Biochemist: The target is a transposase IS200-like domain-containing protein from Gammaproteobacteria.

Target sequence: MSSKPEQHRGWYTTRRIPHFDAAHTFQFISFRLSDSLPPTVLSDMKAEADMRSTSEKSTALRTSMEAFLDRGYGCCLLAEPEMAAQLGQAFAFYDGRRYELIAWCVMPNHVHILIKPMTSLSRIVQGWKTWSARWAYQHAQQLHLHMPPNGFWMRGYWDRYIRDEIHFQAAIAYIHQNPVKAGLCSHAQDWVWSSAKQSECGLGPVNP

Starting minibinder: MREMSRDELKILVIAHIKDGLVDEKIAKRAYKKFMKGYKKYETFEELLEFAREVFPEYFEDFLLQVEPFMSQ

Computed backbone of the complex, before any changes:
């Protein structure tokens, strides 16, 4: 087990920072639409975070980014039901084969996923992004979707390994409660594009 | 499972380059090369082999996305 569990590798979306990938640890993952966070807003958030201690800096930035994303900036293409369904299918596709899918939630402009990876984390995220973006490109004109101008997903992703059972349960609760906190629904199980909806959601088995 | 057409493969390659690849320098180079050359590869198999040339470091991961839709 790493002695630096609270480093939030990858959440600064730099292409050169290696993502930690441990086949025996649970990983919390988030990634967002390319237009979900204006560059000037992100720069201001980084400046404010840099005024804090090294241990508080990444938590402060993550908290600010999450609060902003929950306001629904950008095209919010993940709010389109068919697009959200494609993401649920992408998450489910390799469940039990390349990772164990523990919890997930599709927000209008970003996603949260908790898995136990069995292969490289970066390869898992790459597959999710490629498959879902492909669908968006194929259907944008027919569905009159307002596509982000510089690609569908922001490059990179944020990840954090899970330290213990308490952290594990908190991560699941966070993922399931995110739509409620964002004002999208009154109860977590009402959000269709979430593992909180159980097996009753419209994301039944559909092979890509 | 339905077989993927050459045109569907083209879109999947573009999505992989623009959204799947984590290295921006590789992605920019791959996009330029792919968009310059893809039209001359008229079949699914030819285009798939071109994709291997365009992003060799990431082709194996891409191929896993394609394999369910290839002819048996």
């Amino acid at each position: 087990m790493s002695s630096k569990p609270e480093q939030h590798r990858g959440w600064y979306t730099t292409r050169r920072i290696p993502h930690f990938d441990a086949a025996h640890t649970f990983q919390f993952i988030s990634f967002r639409l390319s237009d979900s966070l204006p560059p000037t807003v992100l720069s201001d958030m980084k400046a404010e975070a840099d005024m804090r201690s090294t241990s508080e800096k990444s938590t402060a930035l993550r908290t600010s980014m999450e609060a902003f994303l929950d306001r629904g900036y950008g095209c919010c293409l993940l709010a389109e039901p068919e697009m959200a369904a494609q993401l649920g299918q992408a998450f489910a596709f390799y469940d039990g084969r390349r990772y164990e899918l523990i919890a997930w939630c599709v927000m209008p402009n970003h996603v949260h996923i908790l898995i136990k990876p069995m292969t490289s984390l970066s390869r898992i995220v790459q597959g999710w992004k490629t498959w879902s973006a492909r669908w968006a490109y194929q259907h944008a004109q027919q569905l009159h979707l307002h596509m982000p101008p510089n690609g569908f997903w922001m490059r990179g992703y944020w990840d954090r390994y899970i330290r213990d059972e308490i952290h594990f349960q908190a991560a699941i609760a966070y993922i399931h409660q995110n739509p409620v906190k964002a004002g999208l629904c009154s109860h977590a199980q009402d959000w269709v594009w979430s593992s909180a909806k159980q097996s009753e959601c419209g994301l039944g088995p559909v092979n890509p | 499972m339905r077989e993927m057409s050459r045109d569907e493969l083209k879109i999947l390659v573009i999505a992989h380059i623009k959204d799947g690849l984590v290295d921006e320098k590789i992605a920019k180079r791959a996009y330029k090369k792919f968009m310059k050359g893809y039209k001359k590869y008229e079949t699914f198999e030819e285009l798939l082999e071109f994709a291997r040339e365009v992003f060799p470091e990431y082709f194996e991961d891409f191929l896993l996305q394609v394999e369910p839709f290839m002819s048996q």

Structural biologist: Every structure and every effect on binding here is computed rather than measured.

Biochemist: What does leucine in place of Phe69 do in the binder's fourth helix?

Structural biologist: It gives a comparable predicted binder, so the starting design remains the incumbent. Phenylalanine rests against the target's Trp131 and Pro208, while leucine meets Trp131 and Arg134, and the binder's Leu12 loses touch with Trp131. Either hydrophobic side chain seems adequate.

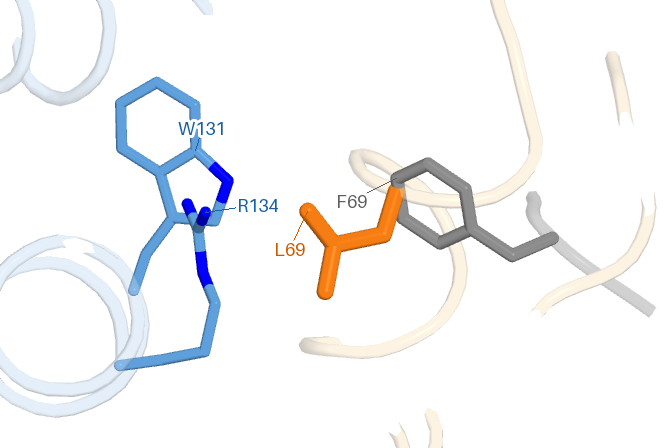
Leucine (orange) in place of Phe69 (gray, overlaid on the new pose), with target Trp131 and Arg134 in blue. Each close-up shows one of several predicted models, with close polar atoms joined by dashes; the description keeps to bonds found in a majority of the models.

Biochemist: And tryptophan in place of Glu24, in the second helix?

Structural biologist: Predicted binding hardly changes, and Glu24 stays. Both side chains lie against the target's Arg155, which suggests the negative charge is dispensable.

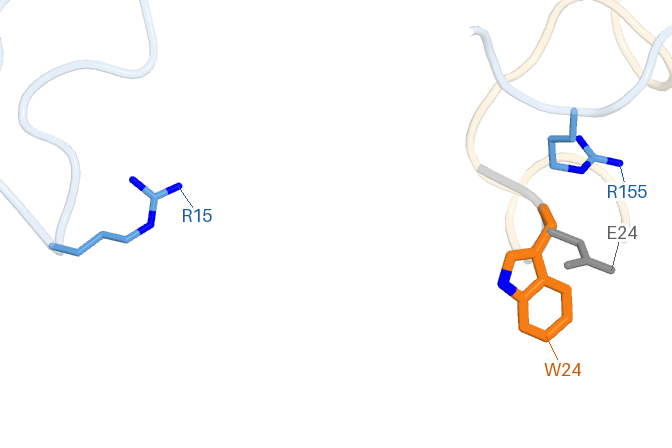
Tryptophan in place of Glu24, with target Arg15 and Arg155.

Biochemist: What about alanine in place of both Glu8, in the first helix, and Leu21, in the following loop?

Structural biologist: That candidate is a far poorer predicted binder and is dropped. In the incumbent, Glu8 only grazes target Gln138, and Leu21's backbone hydrogen-bonds to target Arg155. The mutant has no reliable placement on the target, and I can't separate the two mutations' effects.

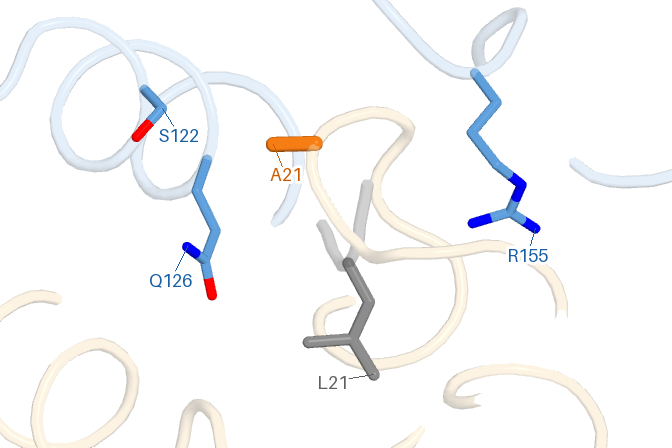
Alanine in place of Leu21, overlaid on the incumbent's pose, with target Ser122, Gln126 and Arg155.

Biochemist: How does phenylalanine in place of Leu21 fare?

Structural biologist: As a predicted binder it is level with the incumbent, which stays. The bond to target Arg155 survives, as a backbone interaction can when the side chain changes. Target Gln126 trades its hydrogen bond with binder His16 for one with the backbone of binder Gly20.

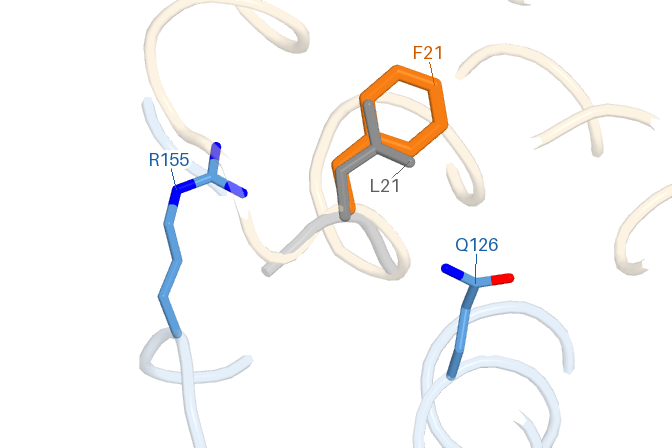
Phenylalanine in place of Leu21, with target Gln126 and Arg155.

Biochemist: And methionine in place of Leu21?

Structural biologist: Again a similar predicted binder, so leucine remains. The backbone still bonds to target Arg155, though binder His16 loses contact with target Gln126. Position 21 appears to accept various sizeable hydrophobic residues.

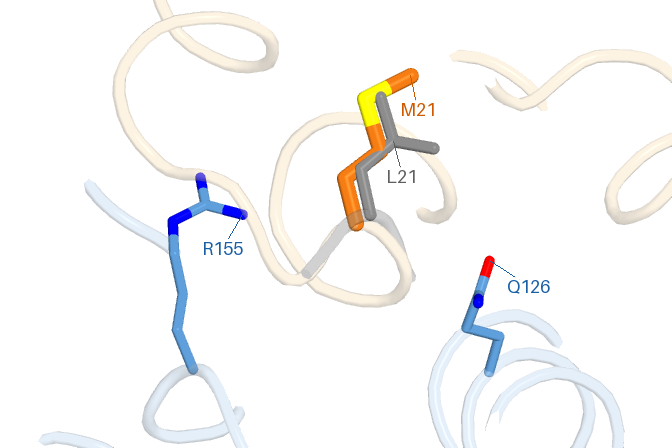
Methionine in place of Leu21, with target Gln126 and Arg155.

Biochemist: What happens with leucine in place of Gly20, at the end of the first helix?

Structural biologist: The result is a much poorer predicted binder, so glycine is kept. Gly20 skims the target's Gln126, Lys129 and Thr130, whereas leucine yields no convincing complex. There may be no room for a bulky side chain.

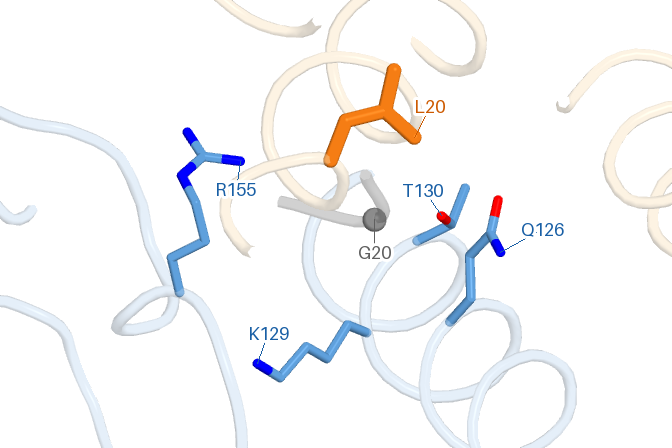
Leucine in place of Gly20, overlaid on the incumbent's pose, with target Gln126, Lys129, Thr130 and Arg155.

Biochemist: And histidine in place of Ile11, earlier in that helix?

Structural biologist: It too is a far poorer predicted binder and is set aside. Isoleucine nestles against the target's Arg134 and Gln138; with histidine, the binder's position is uncertain. A polar ring probably suits the hydrocarbon stretches of those side chains less well.

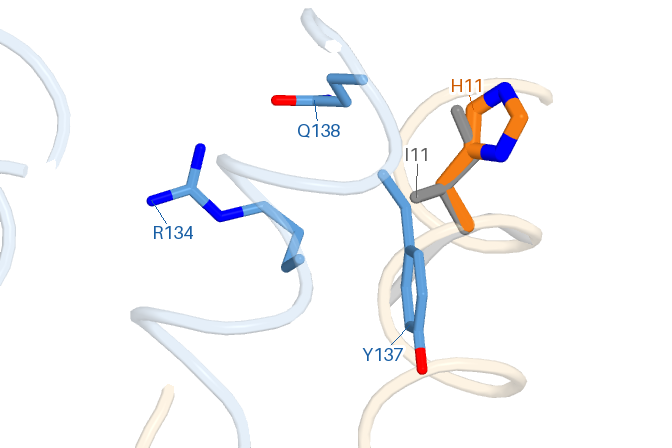
Histidine in place of Ile11, overlaid on the incumbent's pose, with target Arg134, Tyr137 and Gln138.

Biochemist: What about arginine in place of Lys18, in the first helix, with serine in place of Val22, in the loop?

Structural biologist: Together they make a better predicted binder, which becomes the incumbent. Lys18 only brushes the target's Tyr137, Gly151 and Arg155. Arginine hydrogen-bonds to the backbone of target Pro149, and its own backbone bonds to Arg155. Position 22 makes only glancing contact with Arg155 either way. Arginine's reach and hydrogen-bond donors may help, but neither mutation is tested alone.

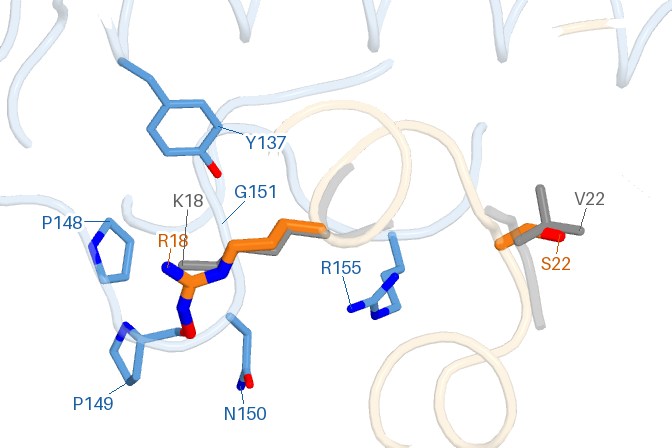
Arginine in place of Lys18 and serine in place of Val22, with target Tyr137, Pro149, Gly151 and Arg155.

Biochemist: In the fourth helix, what comes of isoleucine in place of Leu64 plus lysine in place of Gln65?

Structural biologist: A much poorer predicted binder, so neither is retained. Leu64 lightly touches target Tyr94 and Arg98, and Gln65 sits against target Thr130, but the mutant can't be placed with confidence. Isoleucine's branching could strain the helix, or lysine's charge could be unwelcome on this arginine-rich surface.

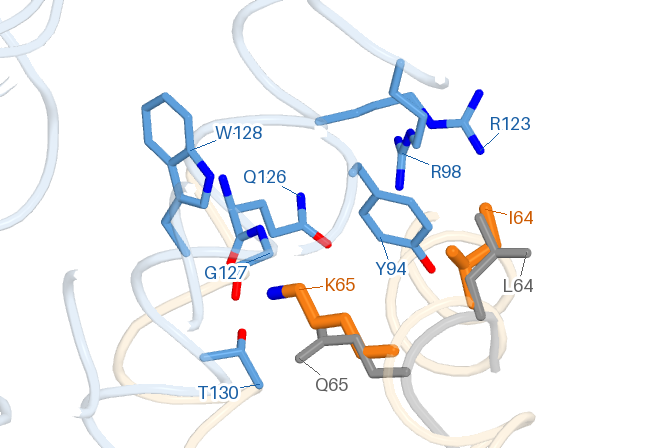
Isoleucine in place of Leu64 and lysine in place of Gln65, overlaid on the incumbent's pose, with target Tyr94, Arg98 and Thr130.

Biochemist: How about phenylalanine in place of His16, in the first helix?

Structural biologist: This candidate is a better predicted binder and takes over as incumbent. Both rings lie against the target's Gln126 and Thr130, though phenylalanine gives up histidine's hydrogen bond to Thr130. Binder Arg18 now touches target Asn150, binder Gly20's backbone bonds to Gln126, and binder Leu12 leaves Thr130. I infer that nonpolar packing matters more here than the lost bond.

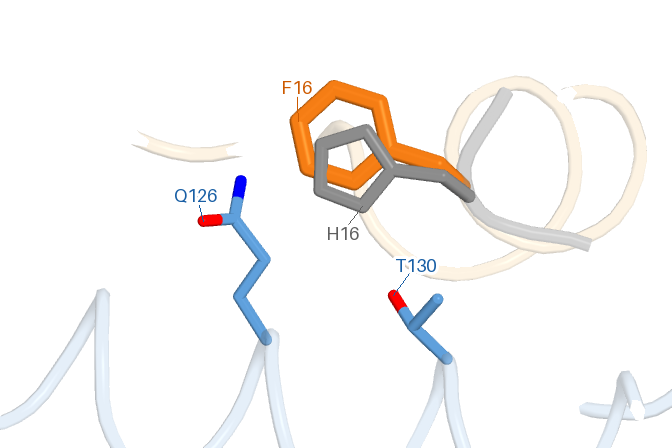
Phenylalanine in place of His16, with target Gln126 and Thr130.

Biochemist: And phenylalanine in place of Pro68, in the fourth helix?

Structural biologist: That gives a better predicted binder, and the mutation is carried forward. Proline contacts the target's Phe93 and Trp131; phenylalanine also reaches Gln89 and Ala90. Binder Leu64 engages target Tyr94 and binder Glu24 meets target Arg155, while the newly gained Arg18 and Gly20 contacts lapse. The benefit could come from the wider packing or simply from removing proline, which disrupts helical hydrogen bonding.

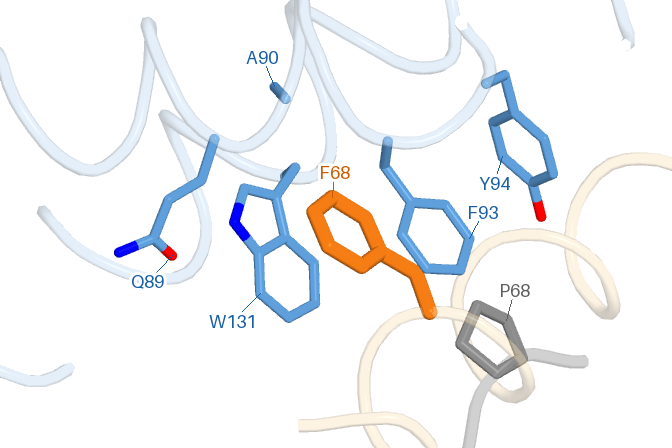
Phenylalanine in place of Pro68, with target Gln89, Ala90, Phe93 and Trp131.

Biochemist: What does methionine in place of Ile14 do in the first helix?

Structural biologist: It leaves predicted binding about where it is, so Ile14 stays. Isoleucine leans on target Tyr137, while methionine finds no lasting partner, and binder Asp19 picks up target Gly151. The contact at position 14 looks expendable.

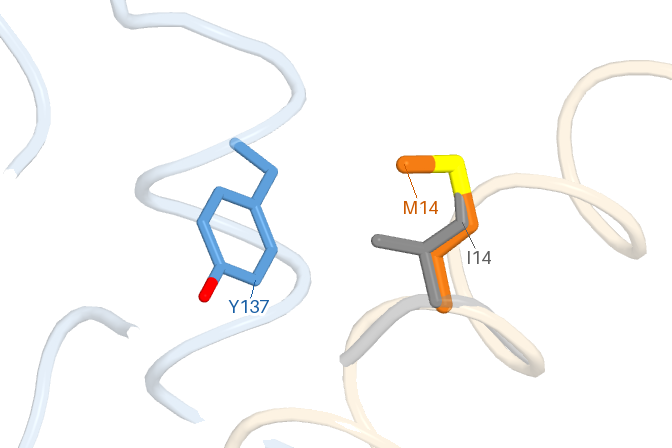
Methionine in place of Ile14, with target Tyr137.

Biochemist: And glutamine in place of Phe68?

Structural biologist: It is a roughly equivalent predicted binder, and the incumbent stands. Glutamine loses the target's Gln89 and Ala90, keeping Phe93 and Trp131, the same partners proline has. So contacts don't explain phenylalanine's advantage over proline; a more regular helix may.

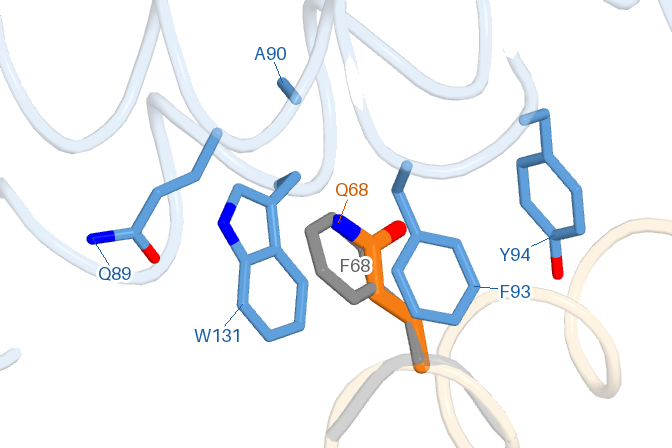
Glutamine in place of Phe68, with target Gln89, Ala90, Phe93 and Trp131.

Biochemist: What about alanine in place of Leu12 with glutamate in place of Asp19, both in the first helix?

Structural biologist: The pair makes neither a better nor a poorer predicted binder and isn't adopted. Alanine still touches target Arg134. Glutamate preserves aspartate's packing and its hydrogen bonds to target Tyr137 and the backbone of Phe152 and Trp153, so either carboxylate seems to fit. Elsewhere, binder Ile11 gains Tyr137, binder Ser22's backbone bonds to target Arg155, and binder Gln65 shifts its packing from target Gly127 to Trp131.

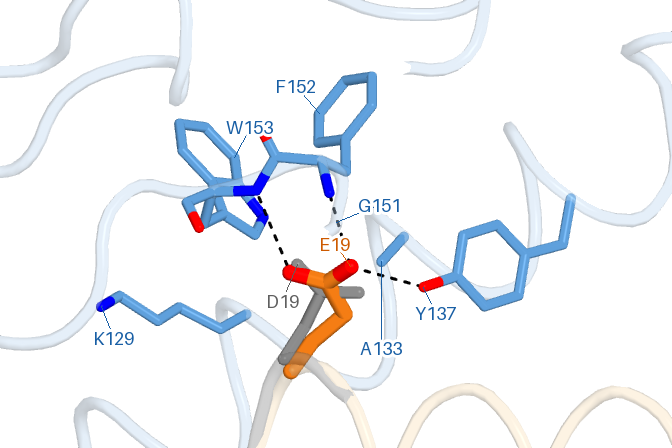
Glutamate in place of Asp19, with target Ala133, Tyr137, Phe152 and Trp153.

Biochemist: And methionine in place of Ile14 together with arginine in place of Gln65?

Structural biologist: That is a far poorer predicted binder, so the incumbent holds. Gln65 fits against target Gly127 and Thr130 and hydrogen-bonds to the backbone of Gly127 and Trp131. The mutant docks differently, with Arg65 against target Tyr137 and Met14 lacking isoleucine's contact there. Since methionine alone changes little, arginine is the likely cause, perhaps too long or too positive for glutamine's niche.

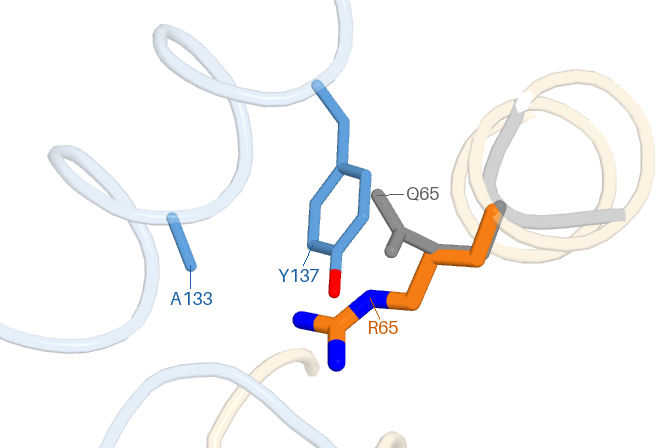
Arginine in place of Gln65, with the incumbent overlaid on the new pose beside target Ala133 and Tyr137.

Biochemist: Which design comes out best overall?

Structural biologist: The one carrying Phe16, Arg18, Ser22 and Phe68. It is a far better predicted binder than the starting design, with a confidently modelled interface.

Its sequence: MREMSRDELKILVIAFIRDGLSDEKIAKRAYKKFMKGYKKYETFEELLEFAREVFPEYFEDFLLQVEFFMSQ

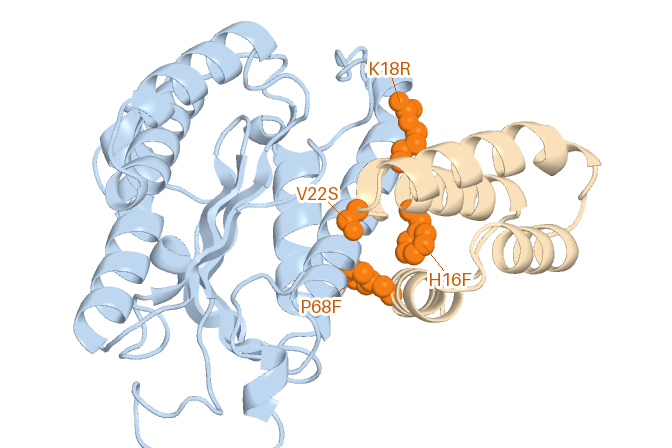
The final complex, with the target pale blue, the binder pale orange and the mutated side chains as orange spheres.

Biochemist: So what does this target want from a binder?

Structural biologist: The predictions favor a largely nonpolar face on the first helix, with Ile11 and Ala15 against the target's Arg134 and its neighbours, and Phe16 against target Gln126 and Thr130. A carboxylate at binder position 19 supplies hydrogen bonds to target Tyr137 and the nearby backbone, and binder Arg18 and Ser22 are favored as a pair.

On the fourth helix, they favor Gln65 bonding to the target's backbone, a helix-friendly residue such as phenylalanine or glutamine at 68, and a hydrophobic one at 69 beside target Trp131. Binder positions 14, 21 and 24 tolerate some variation. The predictions argue against bulk at 20, histidine at 11 and proline at 68. Less certainly, because the evidence comes from paired mutations, they also disfavor positive charge at 65 and trimming both 8 and 21 to alanine.